Scientist: The target is a YjcQ family protein from Priestia, possibly a single domain of it.

Target sequence: MNREKIRYSILKEIDNGNRPLHTEYEITQNEFCDIIQNFIDEGLLANAKVERMGSNKRVALIKGSRVTTEGKEYLSKNTAWSKAYSLAKEIRDWVK

Our starting design is an 81-residue minibinder: MSIEEVIEKLKEAEKEIEKLLKEGDKEKAKEFLENFVKELREKVSKELADVAEDVFIFMVYDGMDGKESTEFLIKYVKKNN

The two are predicted to dock like this:
């Protein structure tokens, strides 16, 4: 899956109040954590943290986080990915 | 609920999740996690429930070690008390 589609989908799921899972996008836990850290660094996601967990793994603490105004602008301006997200969501709806 | 009771519940939850995963019952582990998070949210706090969900998701979906997950949560509980 295209990395930009993955980034958009993850942020959109968070904005919808869902908890995206790295396995839904066939990416590793570390790749998921990198994406979340990038959102934090870019100012797109608030009240989230990526923390190290003993065995060289990381955990993304994103439940209860929120997409910032900048993040919502990012989502609204990427209309092509909005269509792709809607299709991917429809396919995965039954998993929730 | 006392901090000691919360810690014991976290340890018990970790053991049950590990047991279910070892038995190959991934769907039951998912259901247990959902119910446990709901219990934490109702009886302890939304904040702890959120963190516990984020941490235990990696046990259920990525096979992360339960001991490290539990140690992280215990540290979190003690820090925020």
């Amino acid at each position: 899956m295209n990395r930009e589609k993955i980034r958009y989908s993850i942020l959109k799921e968070i904005d919808n109040g869902n908890r995206p899972l790295h396995t839904e996008y066939e990416i590793t836990q570390n790749e998921f954590c990198d994406i979340i850290q990038n959102f934090i660094d870019e100012g797109l996601l608030a009240n989230a943290k990526v923390e190290r967990m003993g065995s060289n793994k990381r955990v993304a603490l994103i439940k209860g986080s929120r997409v910032t105004t900048e993040g919502k602008e990012y989502l609204s301006k990427n209309t092509a990915w909005s269509k792709a997200y809607s299709l991917a969501k429809e396919i995965r709806d039954w998993v929730k | 609920m006392s901090i000691e009771e919360v810690i014991e519940k976290l340890k018990e939850a970790e053991k049950e999740i590990e047991k279910l995963l070892k038995e190959g019952d991934k769907e039951k582990a998912k259901e247990f996690l959902e119910n446990f998070v709901k219990e934490l949210r109702e009886k302890v706090s939304k904040e702890l429930a959120d963190v516990a969900e984020d941490v235990f998701i990696f046990m259920v979906y990525d096979g992360m070690d339960g001991k490290e997950s539990t140690e992280f949560l215990i540290k979190y509980v003690k820090k925020n008390n």

What is the site like?

Colleague: It combines helix residues H22, T23 and Q29, strand residues E51, R52 and V59 to L61, and loops carrying R19, L21, M53 to S55, K57, I62 and K63. Basic side chains thus sit among hydrophobic ones. Every structure and binding effect here is computed, not measured.

Scientist: The reference is our best design so far, initially the start. Step 1 is S69A, in the binder's helix 4, where serine grazes target M53. Should I prioritize it?

Colleague: No particular reason; predicted binding is about unchanged. Alanine grazes M53 too, so the hydroxyl seems dispensable.

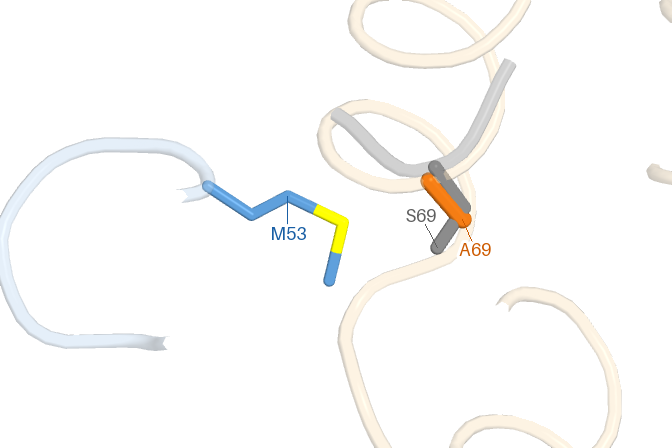
S69A beside M53, with the old side chain gray, the new one orange and target residues blue. Dashes in these pictures mark polar contacts in a single prediction; the text goes by what most predictions agree on, which may be fewer bonds.

Scientist: Step 2 is V55E+E68I. V55, in helix 3, brushes target M53, V59 and L61; E68, in helix 4, brushes M53, G54 and S55. Better, worse or the same?

Colleague: Far worse in the prediction, with no reliable placement on the target. A charge facing that hydrophobic patch may be costly, but either mutation could be responsible.

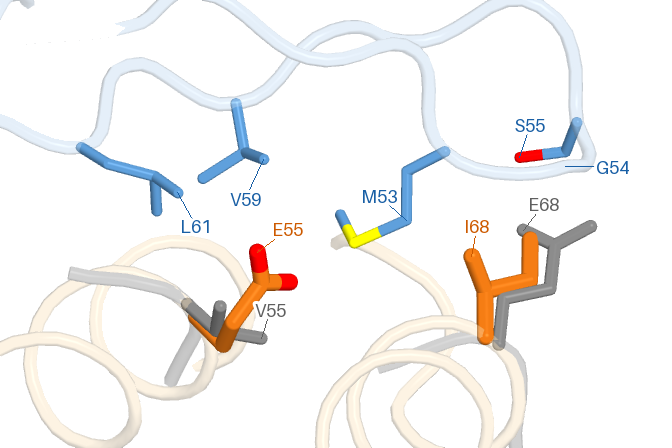
V55E+E68I laid onto the reference pose, near target M53, G54, S55, V59 and L61.

Scientist: Step 3, V55L+F58Y, changes that valine and F58, which rests against target H22, Q29 and V59. Does it make a better or worse binder?

Colleague: Neither; the modelled binding stays comparable. L55 meets M53 and V59, while Y58 hydrogen-bonds to R19 and keeps Q29 and V59. Binder F72 loses V59, so gains and losses may cancel.

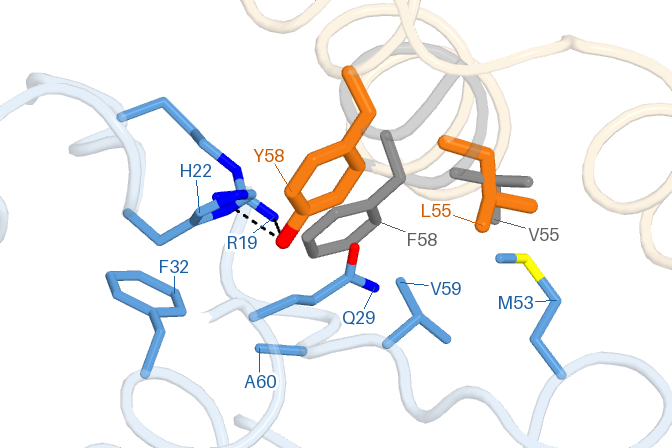
V55L+F58Y with target residues including R19, Q29, M53 and V59.

Scientist: Step 4 is E53I, in helix 3, where glutamate lies against target K63. Is it worth prioritizing?

Colleague: No, predicted binding falls steeply, and the pose becomes uncertain. An acid probably suits the neighboring lysine in a way isoleucine cannot.

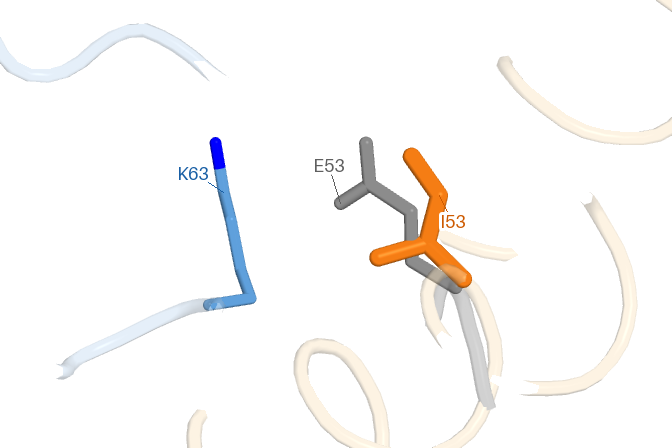
E53I laid onto the reference pose, beside target K63.

Scientist: Step 5 is D50N, a helical turn earlier, where aspartate also touches K63. How does it compare?

Colleague: Better, as predicted binding goes, so it becomes the reference. Asparagine keeps the size and the K63 contact but drops the charge. The contacts don't explain the gain.

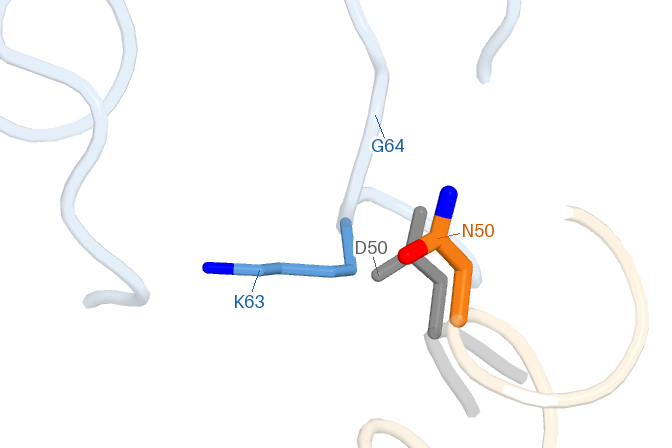
D50N beside target K63 and G64.

Scientist: Step 6 is S69Q, at the serine grazing target M53. A better or worse binder?

Colleague: Neither; it is expected to be comparable. Glutamine reaches M53 more fully, but binder M64 loses that contact, perhaps an even trade.

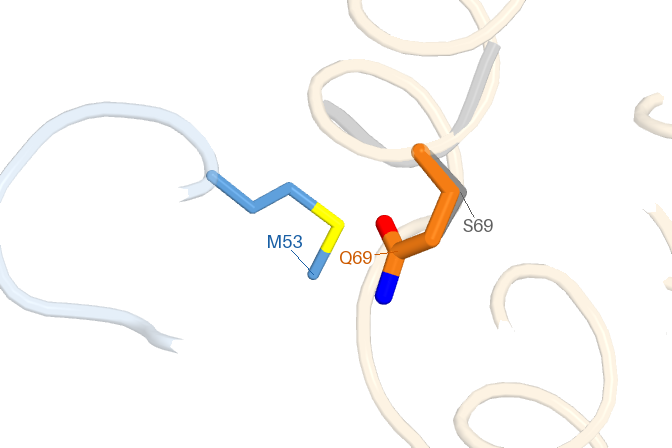
S69Q beside target M53.

Scientist: Step 7 is G63V, in the binder loop after helix 3. The glycine has no lasting target contact. Should I prioritize it?

Colleague: No, computed binding falls, and no dependable pose emerges. Glycine can adopt backbone angles that valine resists, so the loop may need it.

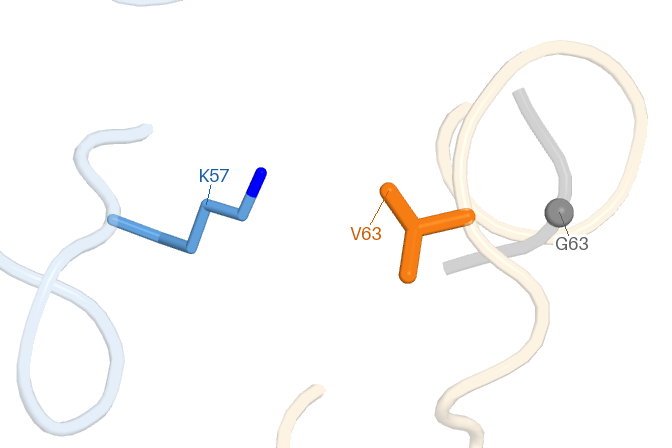
G63V laid onto the reference pose, near target K57.

Scientist: Step 8 is F72I, in helix 4, whose ring covers target E51, M53 and V59. Better, worse or the same?

Colleague: Predicted to be worse. Isoleucine keeps M53 and V59 but misses E51. Binder E68 gains M53, while M64 loses K57. The broad ring probably covers this surface better.

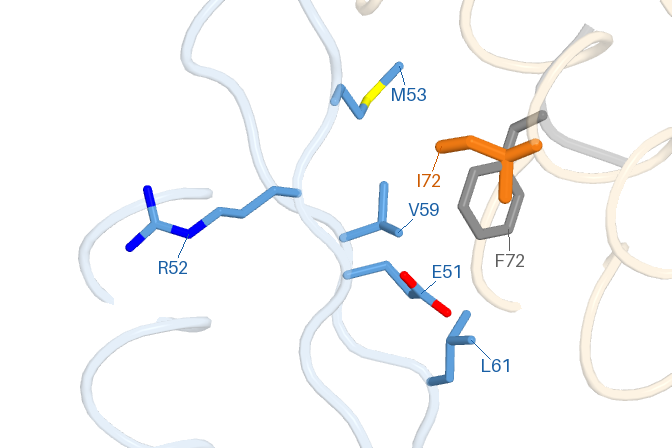
F72I with target E51, R52, M53, V59 and L61.

Scientist: Step 9 is L10I+F58S. L10, in helix 1, has no regular target contact; F58 leans on H22, Q29 and V59. What kind of binder results?

Colleague: A better one in the model, and our new reference. S58 hydrogen-bonds to Q29, binder D54 gains A60, and F72 loses V59. I10 stays off the interface. A small polar residue may suit Q29, though neither mutation is tested alone.

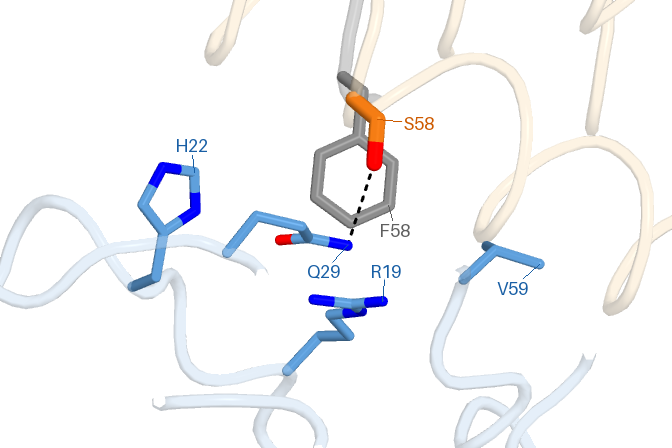
F58S with target R19, H22, Q29 and V59.

Scientist: Step 10 is V51L+D62E, both in helix 3. V51 skims target L61, and D62 hydrogen-bonds to H22. Is this a priority?

Colleague: No, expected binding drops. L51 settles against L61, E62 keeps the H22 bond and adds T23, and binder E53 forms a salt bridge with K63. But the S58 bond to Q29 and the D54 contact with A60 vanish, so the larger side chains may shift the fit.

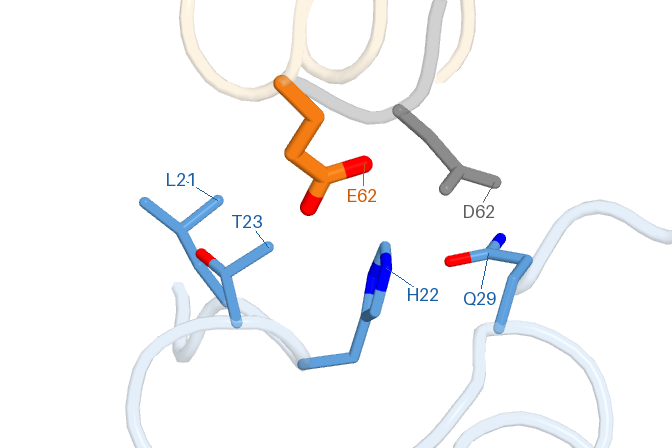
D62E with target L21, H22, T23 and Q29.

Scientist: Step 11 is N50Q, at the asparagine touching target K63. How does it compare?

Colleague: Worse, by prediction. Glutamine still touches K63, and the E53 salt bridge and F72 contact with V59 appear. However, binder D54, I57 and S58 lose A60, L21 and Q29 respectively. The extra length may nudge helix 3.

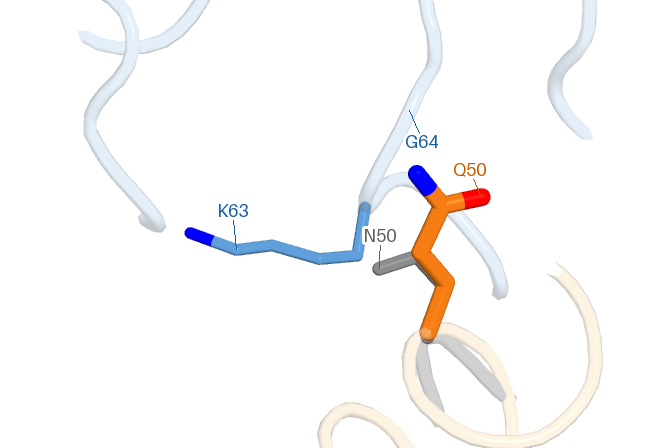
N50Q beside target K63 and G64.

Scientist: Step 12 is Y61M+D62I, at the end of helix 3. Y61 lies on target L21, and D62 bonds to H22. A better or worse binder?

Colleague: Neither; predicted binding is similar. M61 keeps L21, and I62 touches T23 instead of H22, with other contacts coming and going. The H22 bond appears replaceable, at least in this pairing.

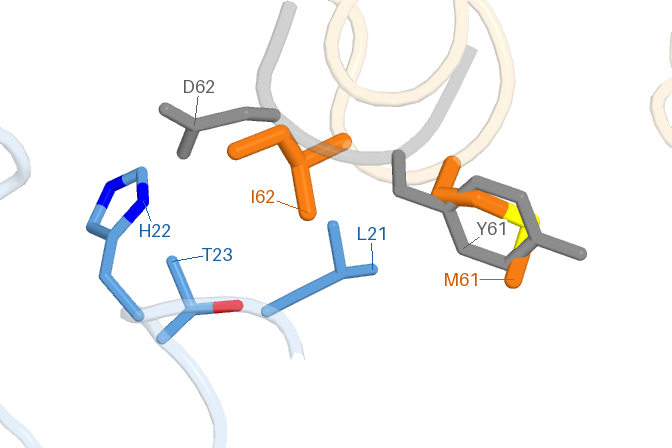
Y61M+D62I near target L21, H22 and T23, with the old binder laid onto the new pose.

Scientist: Step 13 is N50D+D54Y+M64A+F72E. N50 touches target K63. D54, in helix 3, forms a salt bridge with R19, contacts A60, L61 and K63, and hydrogen-bonds to the backbone of I62 and K63. Loop residue M64 meets M53 and K57, and F72 meets E51, M53 and L61. Should I prioritize it?

Colleague: No, modelled binding falls sharply, leaving no trustworthy pose. Tyrosine probably cannot replace the carboxylate's bonds, and E72 puts an acid near target E51, but the four effects cannot be separated.

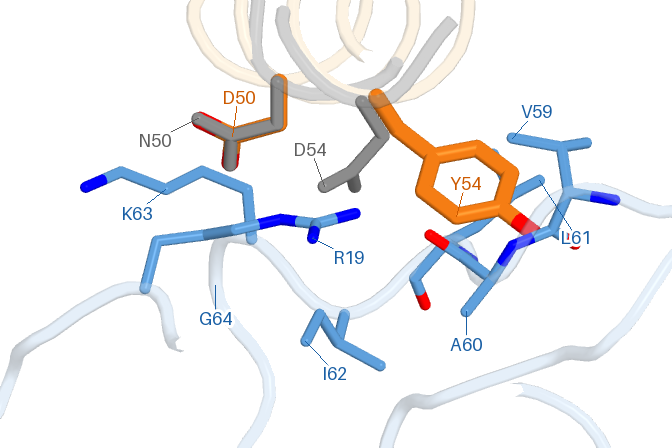
N50D and D54Y laid onto the reference pose, near target R19 and V59 to G64.

Scientist: Step 14 is R41K+E47K+D54E+M64E. R41, in helix 2, and E47, in helix 3, have no persistent target contact. D54 holds R19 and the I62–K63 backbone, and M64 touches M53 and K57. Better, worse or the same?

Colleague: Far better in the prediction, and all four carry forward. E54 keeps the salt bridge and backbone bonds while lying along R19, L61, I62 and K63. E64 touches K57, and neither new lysine engages the target. Binder E53 bridges to K63 and V55 closes onto M53 and V59, though S58 loses its Q29 bond. Glutamate's reach at 54 may seat the helix better, but no single mutation can take the credit.

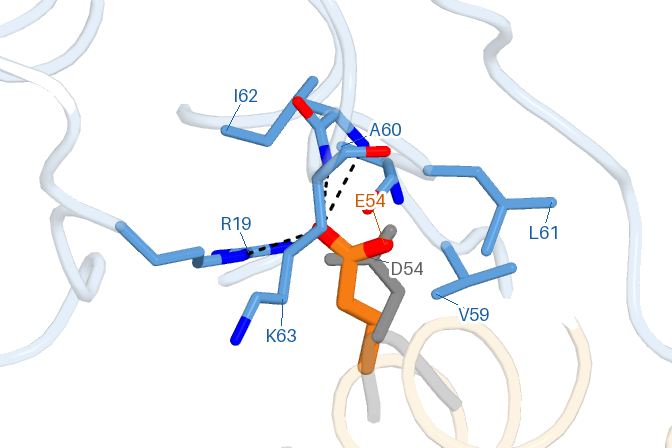
D54E with target R19 and V59 to K63.

Scientist: Step 15 is V51M+E54I+D65E+E68Y. V51 skims target L61, and E54 makes the bonds just described. Loop residue D65 hydrogen-bonds to K57 through backbone, and E68 touches G54 and K57. A better or worse binder?

Colleague: A much worse one, as computed, without a credible pose. Isoleucine cannot make E54's polar bonds, a plausible cause, though the other mutations may contribute.

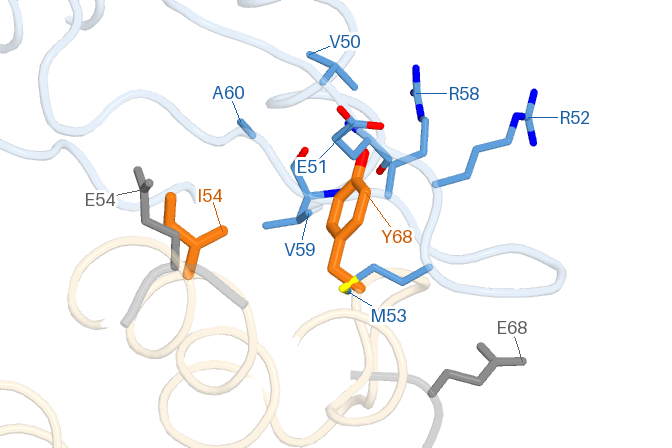
E54I and E68Y laid onto the reference pose, near target residues including E51, M53, V59 and A60.

Scientist: Step 16 is S58D. That serine now has no stable target contact. Is it worth prioritizing?

Colleague: No, predicted binding falls a long way. Aspartate touches Q29, and binder S69 loses M53. Since phenylalanine, tyrosine and serine are all accommodated, the charge may be the problem, costly to shield from water without a partner.

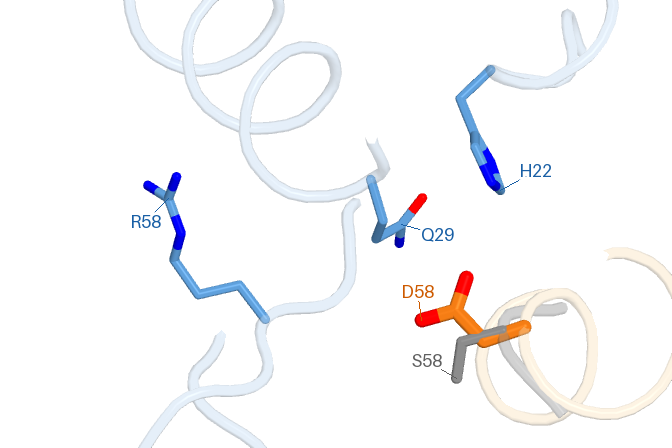
S58D with target H22, Q29 and R58.

Scientist: Step 17 is E54D+S69Q. E54 grips target R19 and the I62–K63 backbone, and S69 rests on M53. How does it compare?

Colleague: Far worse, the prediction says. D54 keeps the polar bonds and Q69 keeps M53, but binder V55 loses M53 and V59, and D65 loses its K57 bond, although F72 regains V59. S69Q is neutral in step 6, which points to the shorter acid, albeit on a different background.

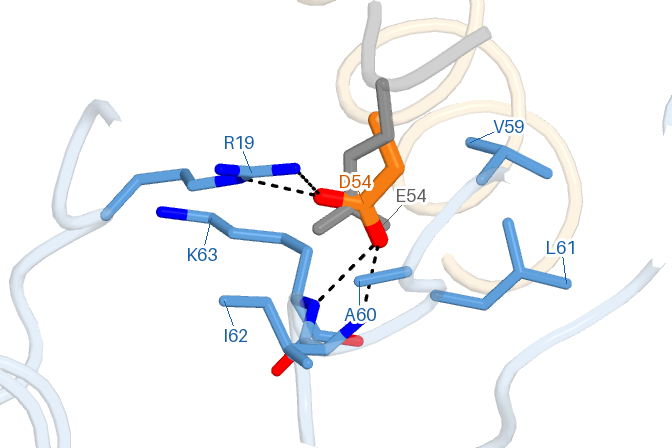
E54D with target R19 and V59 to K63.

Scientist: Step 18 is E53W+D62A. E53 forms a salt bridge with target K63, and D62 hydrogen-bonds to H22. A better or worse binder?

Colleague: A far worse one in the model, with its placement unresolved. Steps 4 and 12 suggest that losing E53 matters more, though this pair doesn't prove it.

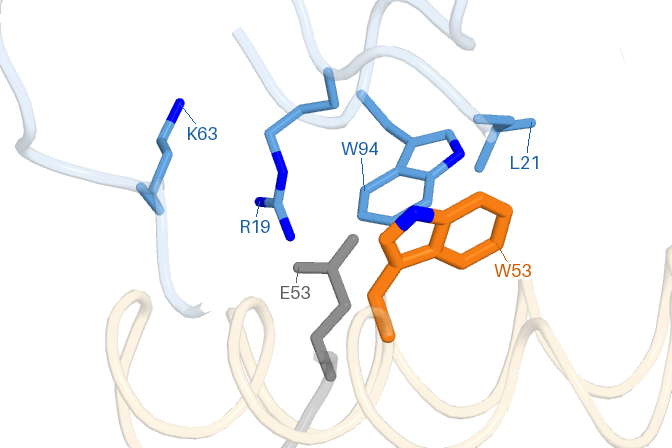
E53W laid near target R19, L21, K63 and W94.

Scientist: Which design is best overall?

Colleague: The step 14 design, L10I+R41K+E47K+D50N+D54E+F58S+M64E. Its predicted binding is far better than the start's, with a confidently modelled interface.

Final sequence: MSIEEVIEKIKEAEKEIEKLLKEGDKEKAKEFLENFVKELKEKVSKKLANVAEEVFISMVYDGEDGKESTEFLIKYVKKNN

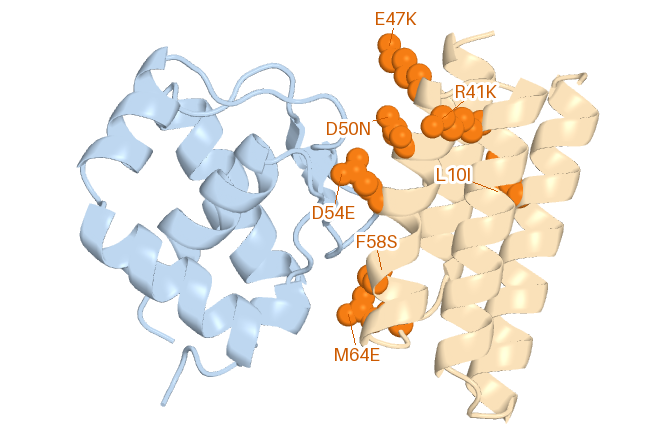
The final complex, target pale blue and binder pale orange, with side chains that differ from the start as orange spheres.

Scientist: What does this target want from a binder?

Colleague: The predictions favor an interface centered on helix 3. Glutamate at binder position 54 engages target R19 and the I62–K63 backbone, while glutamate at 53 and asparagine at 50 meet K63. Hydrophobic V55 and aromatic F72 cover the patch around M53, I57 and Y61 cover L21, and E64, D65 and E68 gather around K57. Serine suits 58, and 61, 62 and 69 allow some variation.

They disfavor hydrophobic replacements at 53, aspartate at 58, glutamine at 50, valine for G63 and isoleucine for F72. On evidence from combined mutations only, they also argue against a charge at 55 and against shortening or removing the acid at 54.